The target was the addiction module toxin RelE from Bacteroidota.

Target sequence: MSYKIETIPVFDKQVKKLSKKHTSFKDDLTELALSLNEVPTQGIPLGNDCYKIRMAITSKGKGKSKGARLITHIYFSGEIIYMLYVFDKSEIENISPKKIKELLSYISR

Starting antibody Fv, numbered sequentially along each chain: VH: EVQLVESGGGLVQPGGSLRLSCAASGFTFGDYYMVWVRQAPGKGLEWVAFILDDEGSTYYADTMKGRFTISRDNSKNTLYLQMNSLRAEDTAVYYCTRLNDDTIILDVWGQGTLVTVSS VL: DIQMTQSPSSLSASVGDRVTITCSASSSIYQVYWYQQKPGKSPKPWIYRISNLESGVPSRFSGSGSGTDFTLTISSLQPEDFATYYCQHLTKYKVTFGQGTKVEIK

Co-folded model of the target and the binder:
């Protein structure tokens, strides 16, 4: 494992919320987190070394388009993947650049 | 078999309009982001427009903004490009292409449809 | 916006030659994609995320680079490698292609 995975309190709150709502969510997230060790820069680049990754919520029985979105930030020189935010696409269409900058403000380095 | 098939190209006069269609088959169309790319004769690839897996999140190259509209109908497995105020420099083969949801490469391309803008 | 500049614009080489194509970004990026296009055909996905070969791409192809400078290398050019190669970058849902490098067999 070459990259360390870190979280922020806002992300942890979202995981708790989604895990209560969807029985598969923690397992789905764990599987994605393991794959990030092999490919840290997964997903669509959003700028500021942030990425949006589509993730299925297996217990919903639908594809990635109806699942969750994970927002990451890669600190390349420190080899850290920050998990900034996760949301259900059915509840939030997308995440604004302003929100991303807010989330980045929780990272101290 | 995963396929994209463009249609609707043809000869049009400057200032005219044309609507391109791209029929998708062999995959769950609504799960994928879709892109239009064009190539003028003897020239390189040029990005035109990008649409997310919903029907409302769209992005355009600066030179096409305001003249072209990308859209999709997920119930019909079809991607569209509405082209207005066409100019001679819009003459190109127009490709419909799919963004891979894991690797983020443009992995499936149609055969292209030729648009010729000439008086 | 990021600009991608390929070099050379065209080259002629013999079967068996080592061929290197470069792609320079106007600012530092972390992901570059490559496509092969033969005359009269649609582009094919070739290399993703700098160095990963698409399925069916021969092992004589490789990709490398970091920062602003990226390369596609063919270790021993074959007649079927005669094509135009494009580099590409994606960020903020905007797609940018290099202008292409045409590889011709002498």
């Amino acid at each position: 494992m070459s990259y360390k995975i870190e979280t922020i309190p806002v992300f942890d709150k979202q995981v708790k919320k989604l895990s209560k709502k969807h029985t598969s969510f923690k397992d789905d997230l764990t599987e994605l987190a393991l794959s990030l060790n092999e490919v840290p820069t997964q997903g669509i680049p959003l700028g500021n070394d942030c990425y949006k990754i589509r993730m299925a919520i297996t217990s919903k029985g639908k594809g990635k388009s109806k699942g969750a979105r994970l927002i990451t930030h890669i600190y390349f020189s420190g080899e850290i993947i920050y998990m900034l935010y996760v949301f259900d696409k059915s509840e939030i269409e997308n995440i604004s650049p302003k929100k991303i900058k807010e989330l980045l403000s929780y990272i101290s380095r | 078999e995963v396929q994209l098939v463009e249609s609707g190209g043809g000869l049009v006069q400057p200032g005219g309009s044309l609507r391109l269609s791209c029929a998708a088959s062999g995959f769950t169309f609504g799960d994928y982001y879709m892109v239009w790319v064009r190539q003028a004769p003897g020239k390189g690839l040029e990005w035109v427009a990008f649409i997310l897996d919903d029907e409302g999140s769209t992005y355009y190259a600066d030179t096409m903004k305001g003249r072209f509209t990308i859209s999709r109908d997920n119930s019909k497995n079809t991607l569209y490009l509405q082209m207005n105020s066409l100019r001679a420099e819009d003459t190109a083969v127009y490709y419909c292409t799919r963004l891979n949801d894991d690797t983020i490469i443009l992995d499936v391309w149609g055969q292209g449809t030729l648009v010729t803008v000439s008086s | 916006d990021i600009q991608m500049t390929q070099s050379p614009s065209s080259l002629s080489a013999s079967v068996g030659d080592r061929v290197t194509i470069t792609c320079s970004a106007s600012s530092s990026i972390y992901q570059v994609y490559w496509y092969q296009q033969k005359p009269g055909k649609s582009p094919k996905p070739w290399i993703y995320r700098i160095s990963n070969l698409e399925s069916g791409v021969p092992s004589r192809f490789s990709g490398s680079g970091s920062g602003t400078d990226f390369t596609l290398t063919i270790s021993s050019l074959q007649p079927e490698d005669f094509a135009t190669y494009y580099c590409q970058h994606l960020t903020k849902y905007k797609v940018t292609f290099g202008q292409g490098t045409k590889v011709e067999i002498k």

All structures and binding outcomes described here were computed, and none was checked by experiment.

## Candidate 1

Heavy-chain L99S and light-chain R49N replaced a leucine that grazed target I44 and an arginine that lay against target V39. Predicted binding was severely compromised relative to the starting design, which remained the baseline. The complex could not be modelled reliably. Both shorter side chains may have given up packing, but their effects were not separated.

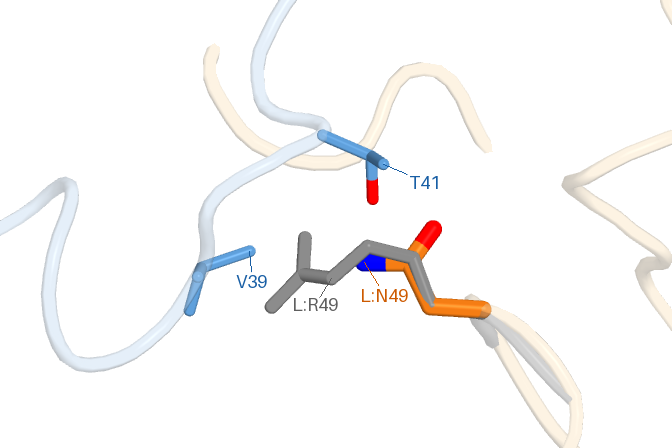
Light-chain R49N overlaid on the baseline pose near target V39 and T41, with the old side chain gray, the new one orange and target residues blue. These views use one predicted model apiece and draw its polar contacts as dashes; the description keeps to bonds found in a majority of the models.

## Candidate 2

Light-chain T91D altered a residue in marginal contact with target P45 and G47. Much looser binding was predicted, with no dependable binding geometry. A carboxylate beside this uncharged loop would probably shed water without gaining a partner.

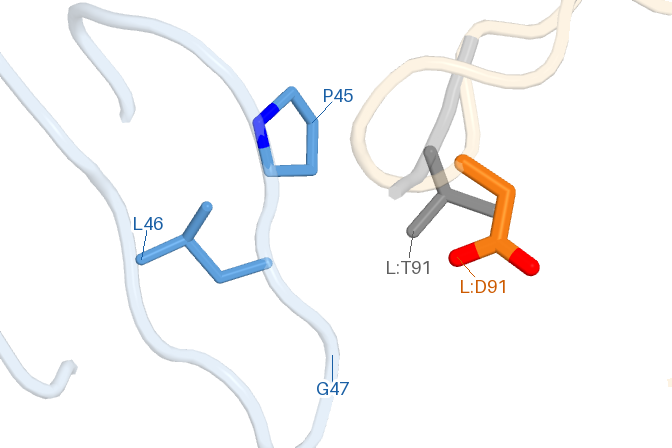
Light-chain T91D overlaid on the baseline pose near target P45, L46 and G47.

## Candidate 3

Heavy-chain Y33K and light-chain Y30L removed two aromatic rings, the first resting on target I44 and R54 and the second on target F76. Computed affinity came out far behind the baseline, and the antibody's placement was uncertain. Lost ring packing or repulsion between the lysine and target R54 could have contributed.

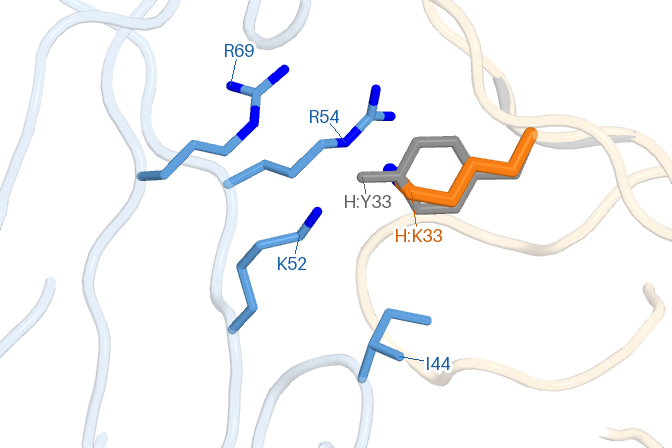
Heavy-chain Y33K overlaid on the baseline pose near target I44, K52, R54 and R69.

## Candidate 4

Light-chain Y30F and R49K were conservative changes at the contacts with target F76 and V39, respectively. Together they greatly loosened the modelled grip, leaving no trustworthy contacts to inspect. Candidate 1 had also lost light-chain R49, which suggested a need for arginine there, although neither candidate changed it alone.

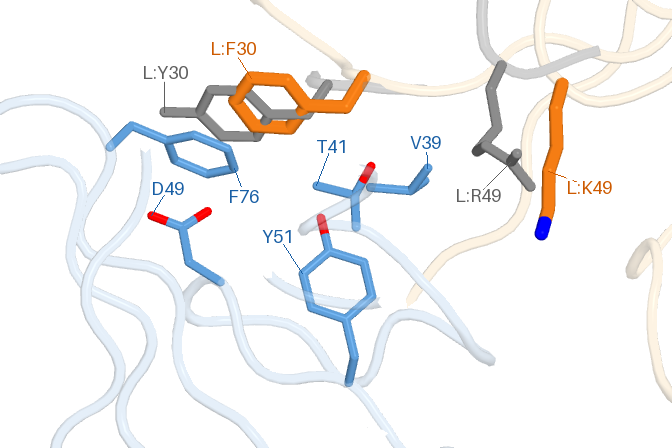
Light-chain Y30F and R49K with target V39, T41, D49, Y51 and F76.

## Candidate 5

Heavy-chain D102E lengthened a side chain that formed a salt bridge with target K64. Predicted binding was essentially untouched, and the change was not kept. Glutamate made the same bridge, presumably because the flexible lysine accommodated either length.

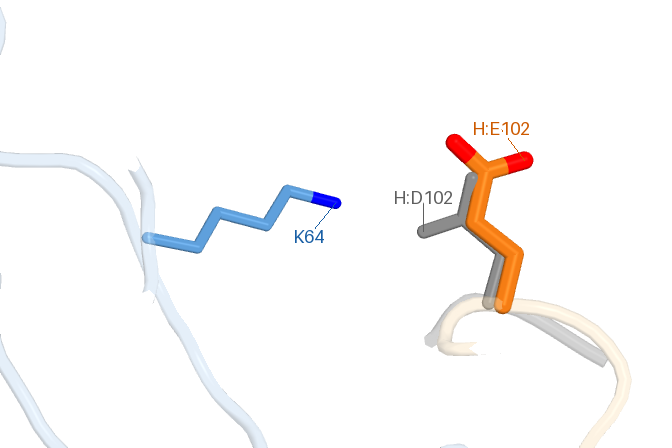
Heavy-chain D102E with target K64.

## Candidate 6

Heavy-chain D31G was combined with light-chain Y30R. The aspartate had hydrogen-bonded to target S65 and made a backbone hydrogen bond to target R54, while the tyrosine had leaned on target F76. Tighter binding was predicted, and this candidate became the baseline.

Glycine kept the backbone bond but lost the bond to target S65. Arginine maintained contact with target F76 and added a salt bridge to target D49, while light-chain L90 settled against target P45. A long side chain offering both packing and charge was a plausible source of the gain, but neither change was tested alone.

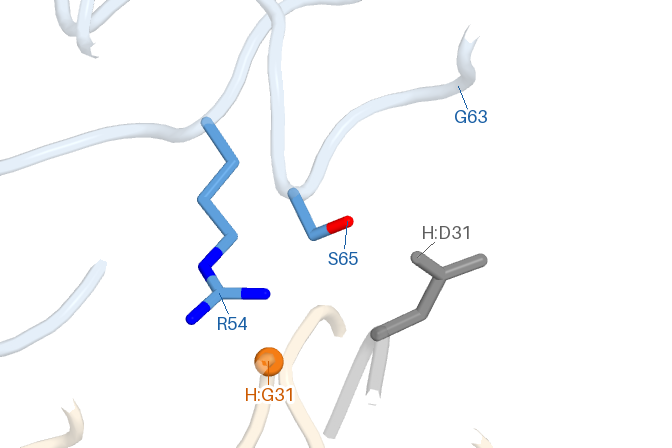
Heavy-chain D31G with target R54, G63 and S65.

## Candidate 7

Heavy-chain D101N neutralized an aspartate that had originally formed a salt bridge with target R54 but, in the baseline, only rested against it. Predicted affinity came out ahead, and the change was carried forward. Asparagine preserved the packing and added a hydrogen bond to target R54. An amide may have been cheaper to bury than a charge that was no longer well paired.

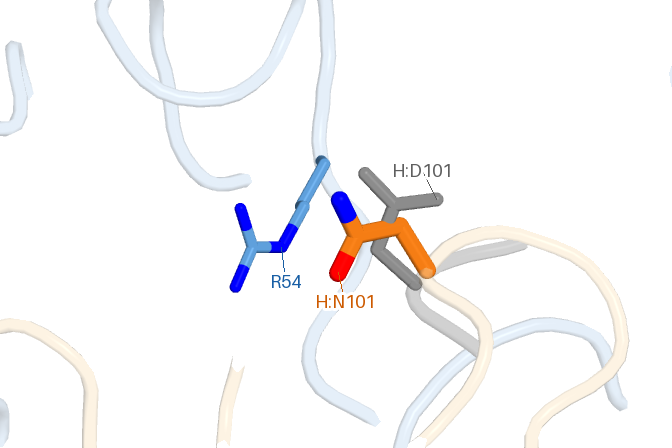
Heavy-chain D101N with target R54.

## Candidate 8

Light-chain L90F enlarged a residue that, in the current baseline, only brushed target I44 and P45. The change sharply weakened the predicted grip, and no reliable complex emerged. The ring was probably too bulky for the space beside the target strand.

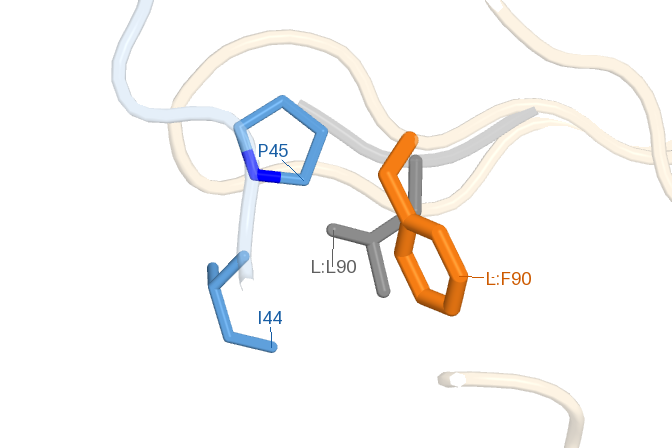
Light-chain L90F overlaid on the baseline pose near target I44 and P45.

## Candidate 9

Light-chain K92E reversed the charge of a residue that lay against target L46 and G47 and shared a backbone-to-backbone hydrogen bond with target P45. Binding was predicted to improve, and the change entered the baseline. Glutamate made the same contacts, so these did not explain the gain. Longer-range attraction to basic target residues such as K52 was one possibility.

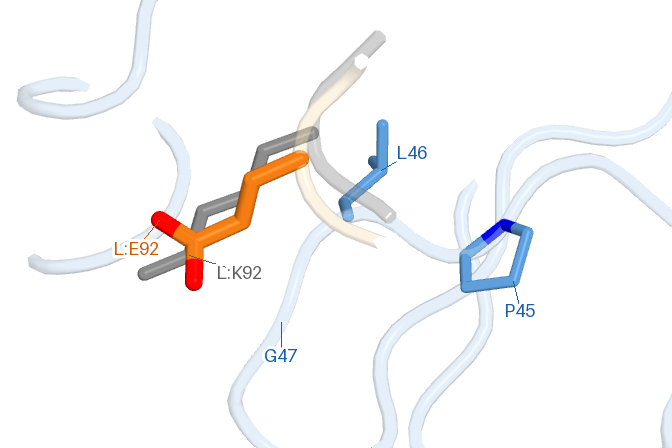
Light-chain K92E with target P45, L46 and G47.

## Candidate 10

Heavy-chain D102N was paired with light-chain Y93W. The aspartate had formed the salt bridge with target K64, and the tyrosine had covered target I44 and L46 while hydrogen-bonding to target K52. Far looser binding was predicted, without a credible arrangement of the complex. Asparagine lacked the charge, and tryptophan was larger and lacked the hydroxyl, so either change could have been responsible.

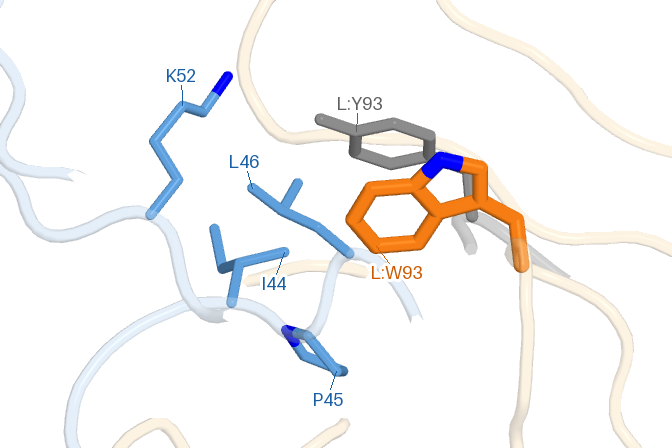
Light-chain Y93W with target I44, P45, L46 and K52.

## Candidate 11

Heavy-chain D53W replaced an aspartate that made salt bridges with target R54 and K89. Computed affinity fell far behind the baseline, and the antibody could not be placed with confidence. The likely cause was the exchange of a small, well-paired acid for a bulky neutral ring within a basic patch.

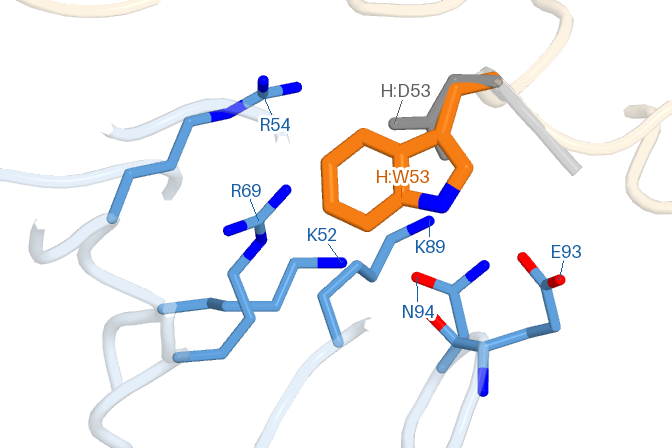
Heavy-chain D53W overlaid on the baseline pose near target K52, R54, R69, K89, E93 and N94.

## Candidate 12

Heavy-chain G31D restored the original aspartate where glycine had made only a backbone hydrogen bond to target R54. Light-chain Q31N shortened an amide that hydrogen-bonded to target T41. The pair improved the modelled grip, and both were carried forward.

Both hydrogen bonds persisted, and the aspartate also contacted target S65 and formed a salt bridge with target K66. That bridge may have helped, although a contribution from the shorter amide could not be excluded. The result suggested that the glycine from candidate 6 had been dispensable.

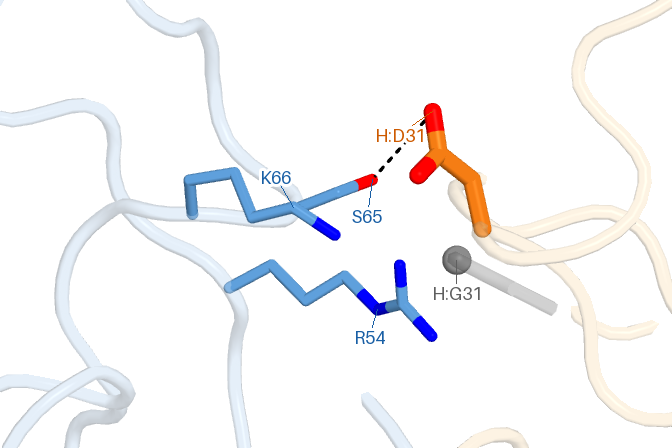
Heavy-chain G31D with target R54, S65 and K66.

## Candidate 13

Heavy-chain L52R and light-chain L90F replaced one leucine that just reached target N94 and another that sat against target P45. Predicted binding was severely compromised, and the geometry was unresolved. Light-chain L90F had been damaging alone in candidate 8, so little could be inferred about the arginine.

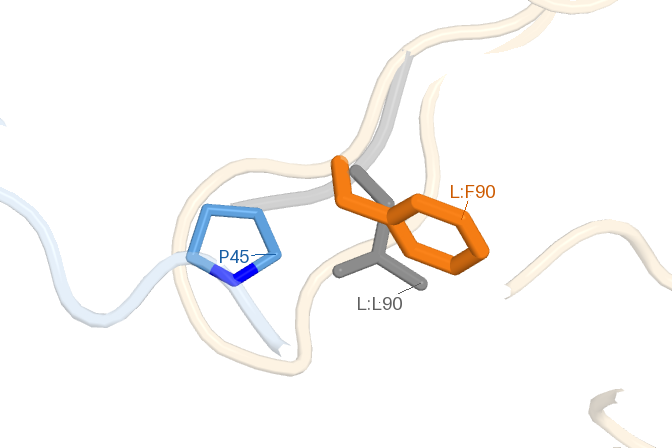
Light-chain L90F overlaid on the baseline pose near target P45.

## Candidate 14

Heavy-chain L52F altered the same leucine near target N94, while light-chain Y93S removed the ring that engaged target I44, L46 and K52. Much weaker binding was predicted.

Phenylalanine only skimmed target K52 and N94, and serine made no consistent contact. Heavy-chain D31 lost its bridge to target K66, and packing was lost between heavy-chain I104 and target I44 and between light-chain L90 and target P45. Heavy-chain F50 met target I44, and salt bridges formed from heavy-chain D53 to target R69 and from light-chain E92 to target K52, but these did not compensate. Loss of the tyrosine was the likelier cause, though it was not isolated.

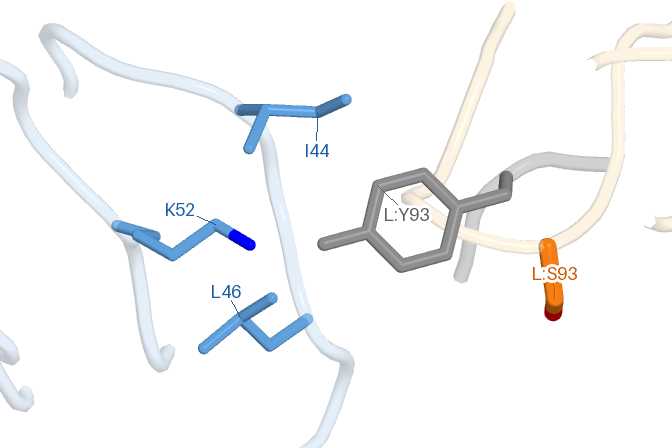
Light-chain Y93S with target I44, L46 and K52.

## Candidate 15

Heavy-chain N101W replaced the amide that touched and hydrogen-bonded to target R54. Light-chain T91M enlarged a residue at the fringe of target P45, L46 and G47. Predicted affinity came out far behind the baseline.

Tryptophan lay against target R54 and K64 without the hydrogen bond, and methionine rested on target P45. The added packing apparently did not offset the lost bond or the cost of fitting larger side chains.

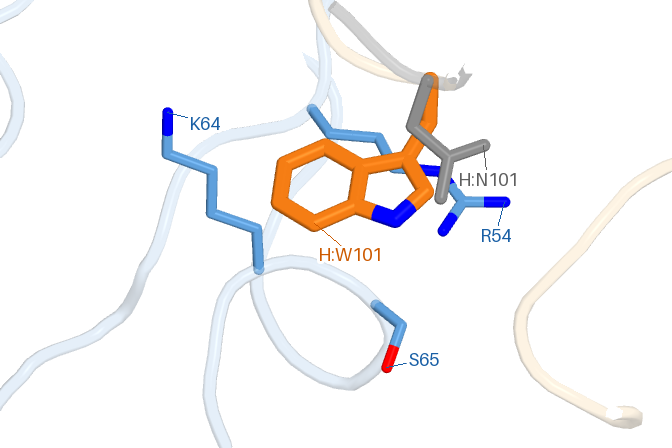
Heavy-chain N101W with target R54, K64 and S65.

## Final design and target preferences

Candidate 12 was the best design overall, with predicted binding far better than at the start and a confidently modelled interface. Its net changes were heavy-chain D101N and light-chain Y30R, Q31N and K92E.

Final sequence: VH: EVQLVESGGGLVQPGGSLRLSCAASGFTFGDYYMVWVRQAPGKGLEWVAFILDDEGSTYYADTMKGRFTISRDNSKNTLYLQMNSLRAEDTAVYYCTRLNNDTIILDVWGQGTLVTVSS VL: DIQMTQSPSSLSASVGDRVTITCSASSSIRNVYWYQQKPGKSPKPWIYRISNLESGVPSRFSGSGSGTDFTLTISSLQPEDFATYYCQHLTEYKVTFGQGTKVEIK

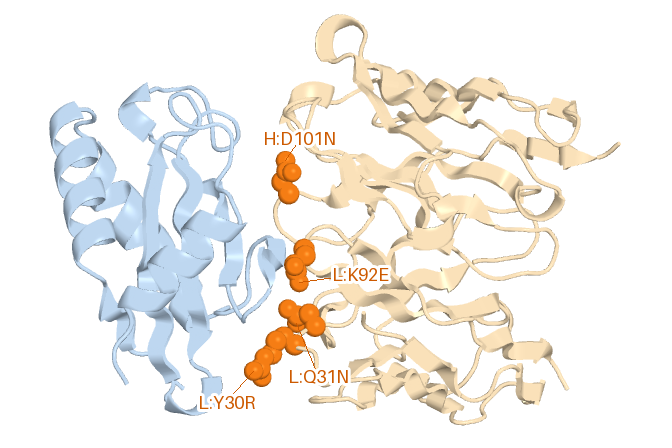
The final complex, with the target pale blue, the binder pale orange and side chains that differ from the start as orange spheres.

The predictions favored compact acidic and polar heavy-chain residues opposite the target's basic surface. Heavy-chain D53 paired with target R54 and K89, heavy-chain D31 with target K66, and either aspartate or glutamate at heavy-chain 102 with target K64. More negative charge was not always preferred, since heavy-chain 101 did better as a hydrogen-bonding amide.

Along target G43 to G47, the favored design relied on close packing from heavy-chain Y33 and I104 and light-chain L90 and Y93, with both tyrosines also hydrogen-bonding to target K52. Light-chain 92 supplied a backbone bond to target P45 and was better as glutamate than lysine. Light-chain R30 spanned target D49 and F76, while light-chain N31 and R49 met target T41 and V39, respectively.

The predictions argued most directly against tryptophan at heavy-chain 53, phenylalanine at light-chain 90 and aspartate at light-chain 91. Paired changes also suggested, less conclusively, keeping heavy-chain Y33, light-chain R49 and Y93 and the charge at heavy-chain 102, and avoiding extra bulk at heavy-chain 101 and light-chain 91.